Reading the interface of an RlmB minibinder

How does a protein grip a surface where positive and negative charges sit among aromatic rings and exposed backbone? That is the problem posed by this site on RlmB, a 23S rRNA (guanosine-2'-O-)-methyltransferase from unclassified Candidatus Hydrogenedentes.

The target sequence, possibly a single domain: MRSIESDVVVGRLPALACLRAGKREVYRALVYENAEGIEEVTAALPAERIVRTDRASLDRLANGARHQGVVLEVSPLPLLSLGAWLDKGVPEQCAVLILDGITDPMNFGAVIRSAAAFGAAGVLFQKDRAAPITPAVVKASAGGVEYMDLIQVTNLVRDIQRLKKEGFWVNALDAGGDRLLWQADLRGRVALVIGSEGTGIRRLVREHSDFIVSIPVRKELDSLNASVSAGIALGEWVRQNRGGFSDAVEAPGT

The starting minibinder, 90 residues long: MVIEVKMKFNFIDEKGEDIEVEVILRSSPYGKFQIIIEPYDLKKKQAKKVLKKVEKAVKKVKKILRENGKEKEVKQVEKAYKKFKKKLLK

Predicted structure:
């Protein structure tokens, strides 16, 4: 048996996102012959990579997840270092999300989904202070992981300094900001730092940000959900850089 | 108007090895201003030497901006310098 690293993508819609994005090698697709809607999956791959099997086999491969007749065996999602990401060439006008302390898989996935939907250039997170990229994160992202550069680092402060040297302007979202999000200038290369609901952005990360901006909320309420904050910040970035919502937002980074 | 000033400092650490510190003062085409330092966790004596040189550069940047009628940008530079000073002297 040859030793290769692999990952499993379960379900018709996640499989289609993976195939359409084309970023991962698809070793094989396991399909239930009579499942509704498999034709788009089978048409996307050479016949020798399609394994027609029964539902019981798919149930085992899916480990209890709902597969809808489709499981892909694929190469692992790539995790980039900051250096590798910068070496790919980063647009002169773009946004990167920096996640500080987002450990809930649902929030992590939802942030990735919003980043992909709004066309962010990447999502940067610290390995030991974030959820691992599990099937739960993949599912919560609704295919967004397939379209997003995922940047895993070991020290957020060091990498914030590196981003600044690369021309990024770092905006931390914090209730204590000295200006509102809509008053921030989000043109050029920007980084948007999102913290956890409970603890917010760590002091040292905040101190190394260029600007601290706030989303105004009623004072009786402490904070927004982290994924909601990310969505609002990305929405404002799009508004400032793509002529507002009257223009359609195109799919990110494909 | 885009302004970029780069400064380098060489120090000797406790082990006798060279430490190179780089500071960049940078504006955006849109009037934002930032001060970048790497490495940032300097000894207090080193930090004060860096700060003295950076303060002189900031004064020069502010003078150029005033001479060009860029008073909004001067305020941005002042804000960035105050934050940089606070961070560096912690």
């Amino acid at each position: 048996m040859r030793s290769i690293e692999s990952d499993v993508v379960v379900g018709r819609l996640p499989a289609l996102a993976c195939l359409r994005a084309g970023k991962r090698e698809v070793y094989r697709a396991l399909v239930y012959e009579n499942a509704e809607g498999i034709e788009e999956v089978t048409a996307a791959l050479p016949a020798e990579r399609i394994v027609r099997t029964d539902r019981a086999s798919l149930d085992r491969l899916a480990n209890g997840a709902r597969h809808q007749g489709v499981v892909l065996e694929v190469s692992p999602l790539p995790l980039l270092s900051l250096g590798a990401w910068l070496d790919k060439g980063v647009p002169e006008q773009c946004a990167v999300l920096i996640l500080d302390g987002i450990t809930d898989p649902m929030n992590f996935g939802a942030v990735i989904r919003s980043a992909a939907a709004f066309g962010a250039a990447g999502v940067l997170f610290q390995k030991d202070r974030a959820a691992p990229i599990t099937p739960a994160v993949v599912k919560a992202s609704a295919g967004g992981v397939e379209y997003m550069d995922l940047i895993q680092v070991t020290n957020l402060v060091r990498d914030i300094q590196r981003l600044k040297k690369e021309g990024f302007w770092v905006n931390a979202l914090d209730a204590g900001g000295d200006r509102l999000l809509w008053q921030a200038d989000l043109r050029g290369r920007v980084a948007l730092v999102i913290g956890s609901e409970g603890t917010g952005i760590r002091r040292l990360v905040r101190e190394h940000s260029d600007f601290i901006v706030s989303i105004p909320v009623r004072k009786e309420l402490d904070s927004l959900n982290a994924s909601v904050s990310a969505g609002i910040a990305l929405g404002e970035w799009v508004r400032q850089n793509r002529g507002g919502f009257s223009d359609a937002v195109e799919a990110p980074g494909t | 108007m885009v302004i970029e000033v780069k400064m380098k400092f060489n120090f000797i650490d406790e082990k006798g090895e060279d430490i190179e510190v780089e500071v960049i003062l940078r504006s955006s085409p849109y009037g934002k201003f930032q001060i970048i330092i790497e490495p940032y966790d300097l000894k207090k004596k080193q930090a004060k030497k860096v700060l003295k040189k950076v303060e002189k550069a900031v004064k020069k940047v502010k003078k150029i901006l005033r001479e060009n009628g860029k008073e909004k940008e001067v305020k941005q530079v002042e804000k960035a310098y105050k934050k940089f000073k606070k961070k560096l002297l912690k």

All structures and binding effects here are computed, so experiments might show something different. Each mutant carries one edit to the binder and is compared with the baseline, the best design so far.

Binder Gln76, in helix 2, only grazes the target's Arg179 and Phe211. Does binding get worse or better with Q76E?

Result: Better, the prediction says. Glu76 forms a salt bridge with Arg179, which probably outweighs two losses: binder Ile37's backbone hydrogen bond to target Gln161, and binder Lys79's salt bridge to target Asp178. Q76E joins the baseline.

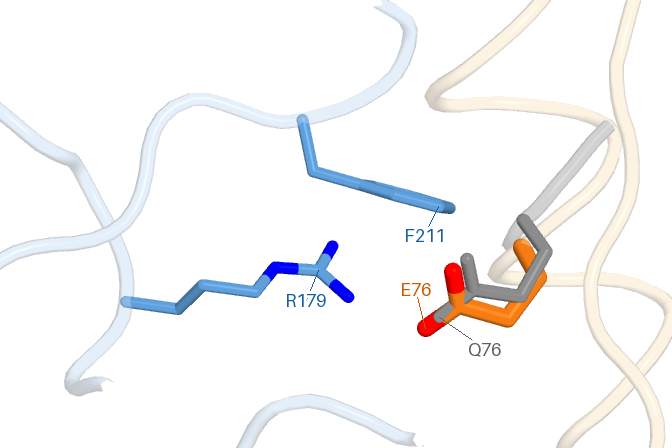
Q76E, with the old side chain gray, the new one orange, and target Arg179 and Phe211 blue. Here and below, any dashes link polar atoms that lie close in one sampled model; the text follows the consensus of the predictions, so the two can differ.

Binder Arg26, in strand 2, hydrogen-bonds to the backbone of target Lys164 and Lys165. Does R26M leave binding intact?

Result: No, predicted binding is severely impaired. No reliable bound arrangement emerges, perhaps because methionine has length but cannot donate those hydrogen bonds.

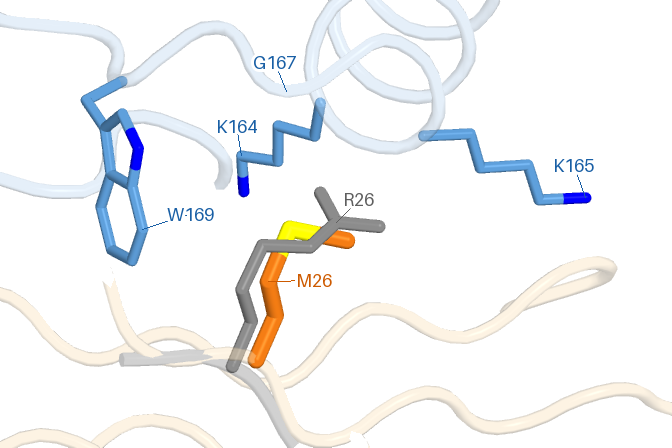
R26M beside target Lys164, Lys165, Gly167 and Trp169.

Binder Tyr40 sits in a loop and rests against target Val157 and His208. Weaker or stronger: the binder with Y40K?

Result: Much weaker, as modelled. The complex is too uncertain to read, but a flexible, charged lysine is plausibly a poor substitute for a broad ring.

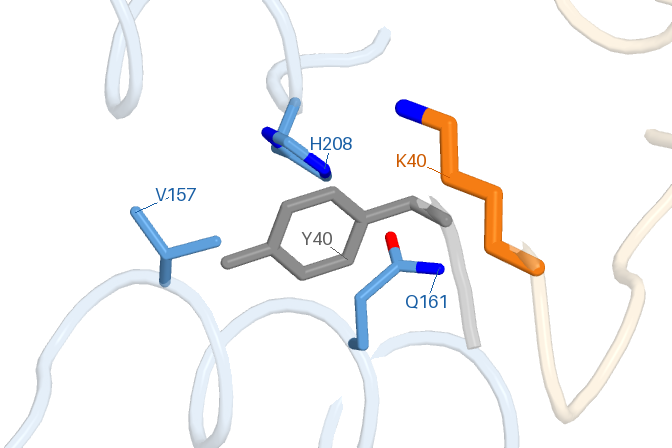
Y40K beside target Val157, Gln161 and His208.

Return to binder Arg26 and its bonds to the target backbone. Is binding worse or better with R26L?

Result: Far worse, by prediction. The binder finds no dependable placement, and leucine's hydrocarbon side chain presumably offers the backbone oxygens nothing to bond with.

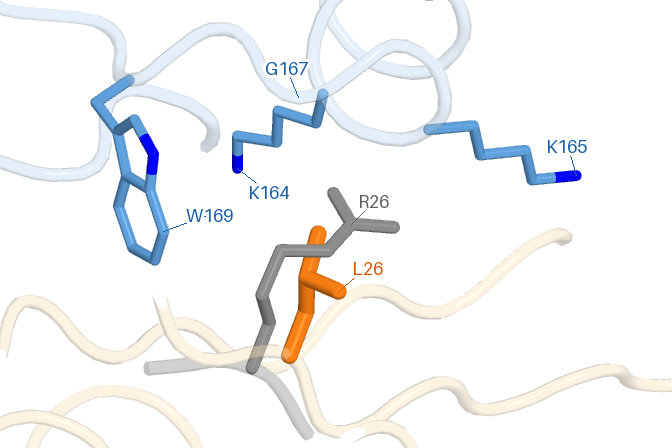
R26L with target Lys164, Lys165, Gly167 and Trp169.

Glutamine is polar and can donate hydrogen bonds, as binder Arg26 does to target Lys164 and Lys165. Does R26Q preserve binding?

Result: No, computed binding falls sharply. With no trustworthy structure, we can only infer that glutamine lacks the necessary reach or charge.

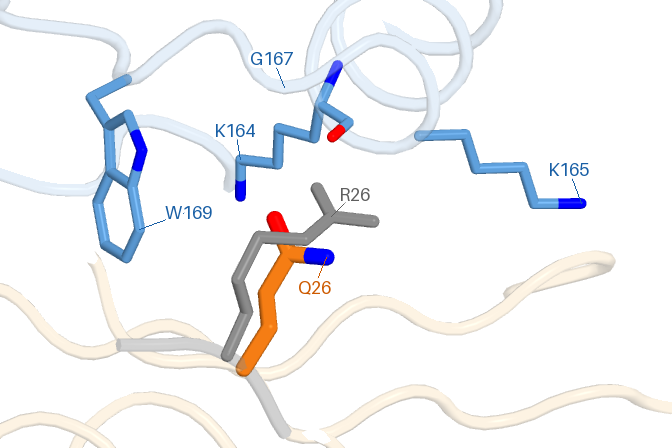
R26Q near target Lys164, Lys165, Gly167 and Trp169.

Binder Lys32, in strand 3, lies against target Trp169, Asp185 and Phe211 and hydrogen-bonds to the backbone of Asp185 and Arg187. Weaker or stronger with K32T?

Result: Weaker, in the prediction. Threonine, probably too short, keeps no steady contact, and the binder shifts. Its Arg26 gains contacts with target Phe168, Trp169 and Asp210, but its Gln34, Ile36 and Glu76 lose their links to target Phe168, Lys165 and Arg179, respectively.

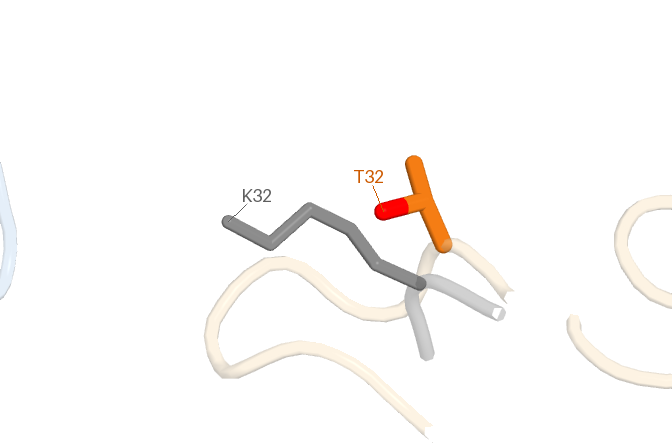
K32T, with the old binder laid onto the new pose and no target residue close enough to draw.

Binder Ser28, in strand 2, touches target Trp169. Does binding get worse or better with S28T?

Result: Worse, as computed. Thr28 still meets Trp169, while binder Arg26 gains contact with that ring and binder Lys83 with target Glu207. These contacts do not explain the decline.

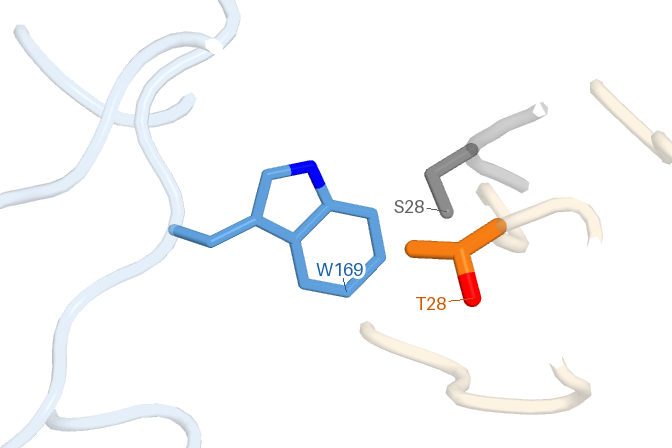
S28T next to target Trp169.

Now consider an aromatic ring where binder Ser28 meets target Trp169. Does S28F leave binding intact?

Result: No, modelled binding is greatly impaired, and no convincing complex forms. Since threonine also does worse than serine, space here may be tight.

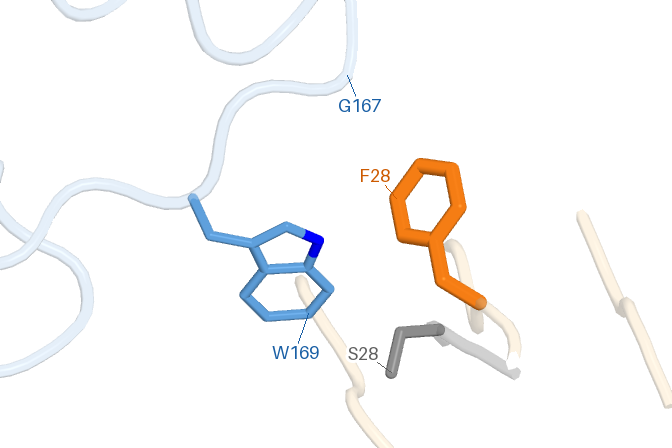
S28F next to target Gly167 and Trp169.

Lys90, at the binder's tail, forms a salt bridge with target Glu207 but sits near the like charge of target Arg203. Weaker or stronger with K90H?

Result: Neither, with predicted binding about the same. His90 makes no lasting contact, and binder Arg26 gains one with target Trp169. Losing an attraction and a repulsion together may cancel out. The baseline keeps Lys90.

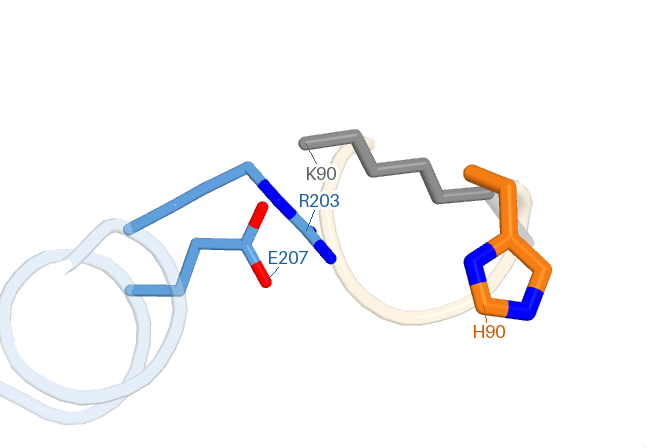
K90H with target Arg203 and Glu207.

Valine generally suits strands, such as the one from which binder Arg26 reaches the target backbone. Is binding worse or better with R26V?

Result: Far worse, in the model. The binder cannot be placed with confidence, and any strand preference seems unable to make up for the missing hydrogen bonds.

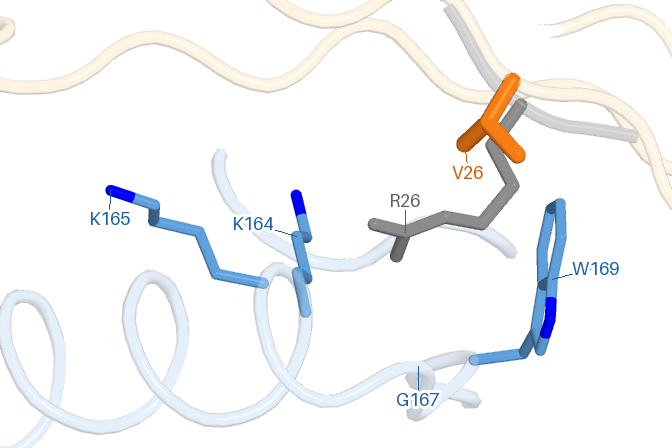
R26V alongside target Lys164, Lys165, Gly167 and Trp169.

Binder Lys32 touches the target's aromatic Trp169 and Phe211 as well as its backbone. Does K32F preserve binding?

Result: No, it impairs predicted binding. Phe32 still lies against target Trp169, Asp185 and Phe211, and binder Tyr30 gains contact with Asp185. The lost backbone hydrogen bonds are the likely cost.

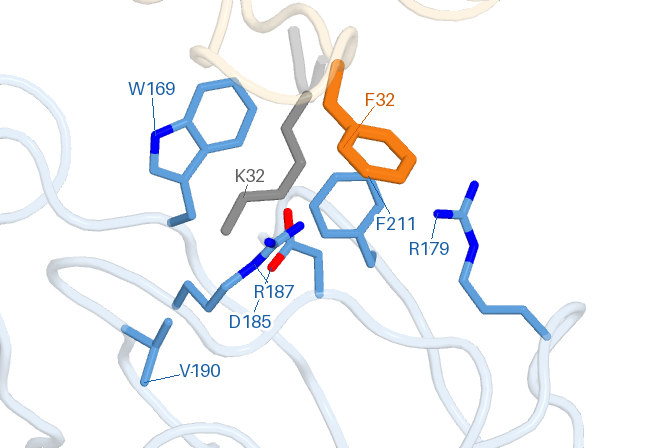
K32F among target Trp169, Asp185, Arg187, Phe211 and their neighbours.

Tyrosine brings both a ring and a hydroxyl to the spot where binder Lys32 packs and hydrogen-bonds. Weaker or stronger with K32Y?

Result: Weaker, as modelled. Tyr32 keeps the packing but bonds to the target backbone at Gln183, which apparently cannot replace lysine's bonds to Asp185 and Arg187.

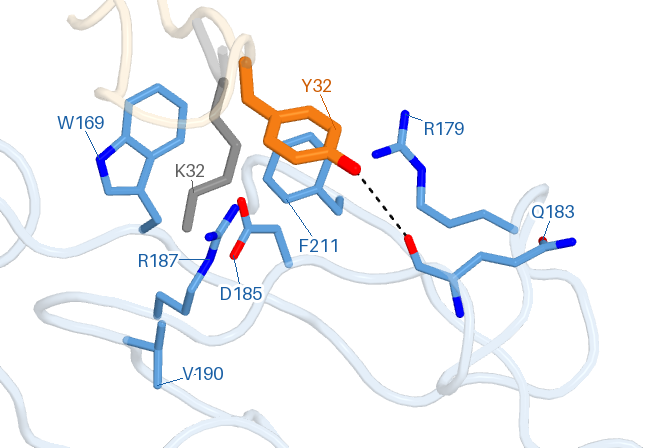
K32Y among target residues including Trp169, Gln183, Asp185, Arg187 and Phe211.

Binder Arg26 holds the backbone of two positively charged target residues, Lys164 and Lys165. Does reversing its charge with R26E make binding worse or better?

Result: Far worse, the prediction says, with no credible bound structure. What matters here is probably the lysines' backbone oxygens, to which glutamate cannot donate a hydrogen bond.

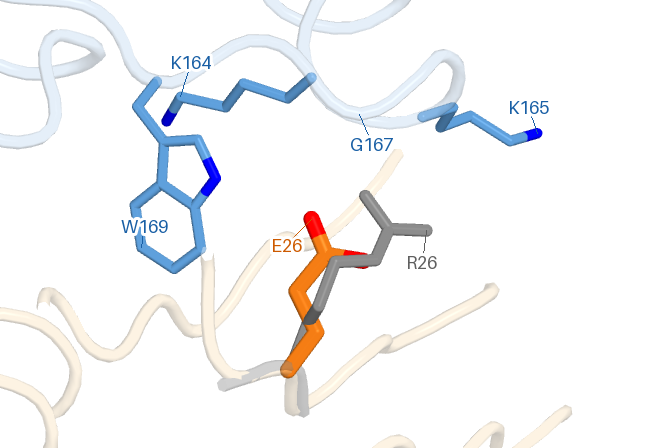
R26E laid onto the earlier design's pose, with target Lys164, Lys165, Gly167 and Trp169.

Arginine has a flat end group, as does binder Tyr40, which leans on target Val157 and His208. Does Y40R leave binding intact?

Result: No, computed binding drops steeply, and the binder's position is unresolved. Taken with the lysine mutant, this suggests that the patch prefers a neutral ring to a positive charge.

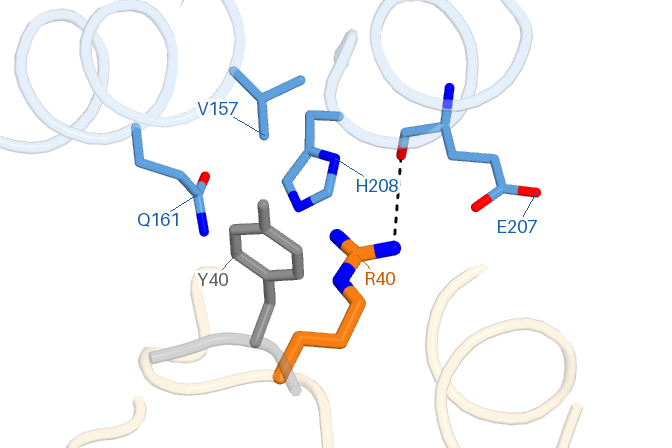
Y40R near target Val157, Gln161, Glu207 and His208.

Binder Lys87, in helix 2, contacts target Glu207 and His208 and lies close to target Lys164. Weaker or stronger with K87M?

Result: Much stronger, by prediction. Met87 keeps both contacts, and removing the repulsion from Lys164 may let the binder settle closer. The backbones of binder Ile35 and Ile37 now hydrogen-bond to target Lys164 and Gln161, respectively, and binder Lys83 bonds to the backbone of target Arg206. K87M joins Q76E in the baseline.

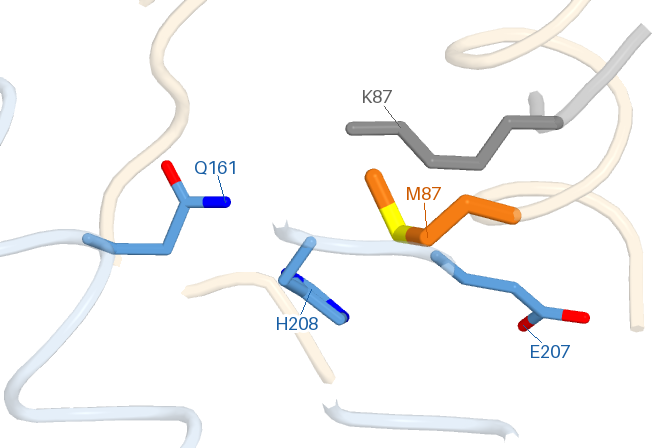
K87M beside target Gln161, Glu207 and His208.

Binder Ile36, in strand 3, nestles against target Lys164 and Lys165. Does binding get worse or better with I36V?

Result: Better, as computed. Val36 touches the same residues, and binder Arg26 picks up a hydrogen bond to the backbone of Lys165. The smaller side chain may allow a snugger fit. I36V enters the baseline.

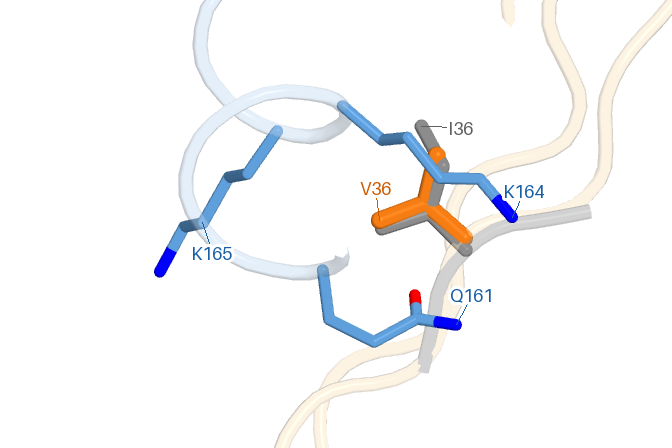
I36V beside target Gln161, Lys164 and Lys165.

Binder Lys83, in helix 2, hydrogen-bonds to the backbone of target Arg206 and Ser209 and rests on target Glu207. Does K83E preserve binding?

Result: No, predicted binding suffers. Glu83 has no stable contact, and binder Met87 loses touch with Glu207, although binder Lys79 gains a salt bridge with target Asp178. Glutamate is probably a poor partner for backbone oxygens in this acidic stretch. The baseline keeps Lys83.

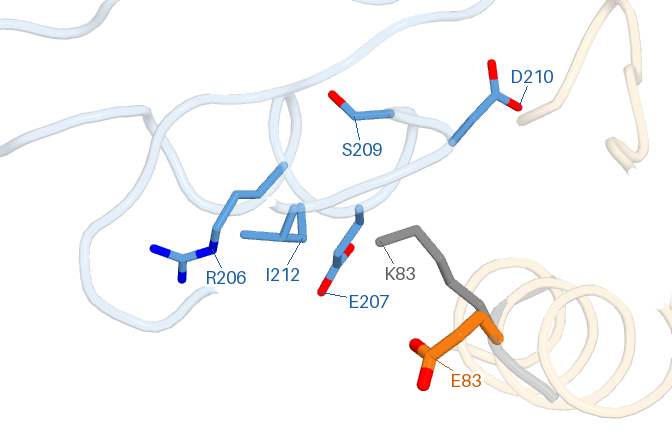
K83E with target Arg206, Glu207, Ser209, Asp210 and Ile212.

The best design overall is Q76E+K87M+I36V, predicted to bind far better than the start and with a confidently modelled interface.

Its sequence: MVIEVKMKFNFIDEKGEDIEVEVILRSSPYGKFQIVIEPYDLKKKQAKKVLKKVEKAVKKVKKILRENGKEKEVKEVEKAYKKFKKMLLK

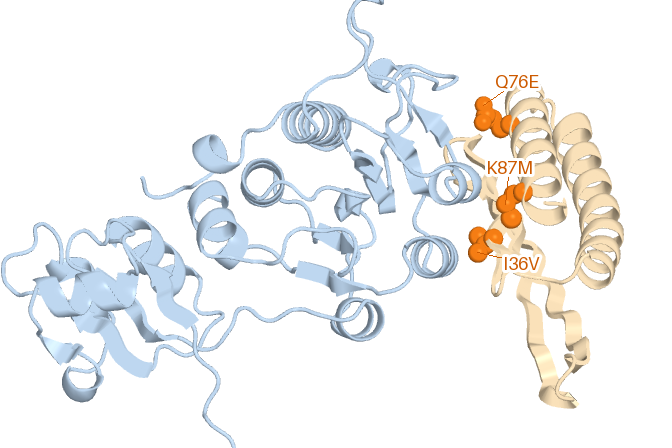
The final complex, with the target pale blue, the binder pale orange and side chains that differ from the start as orange spheres.

What does this target want from a binder? The predictions favor long, positive side chains that donate hydrogen bonds to its backbone: binder Arg26 to target Lys164 and Lys165, binder Lys32 to target Asp185 and Arg187, and binder Lys83 to target Arg206 and Ser209. They also favor a ring at binder position 40, a small serine at 28 against target Trp169, a compact valine at 36, an acid at 76 facing target Arg179, and a neutral methionine at 87. Position 90 accepts lysine or histidine about equally.

The same predictions argue against replacing the binder's Arg26 or Lys32, enlarging position 28, putting an acid at 83, or placing a positive side chain at 40 or 87.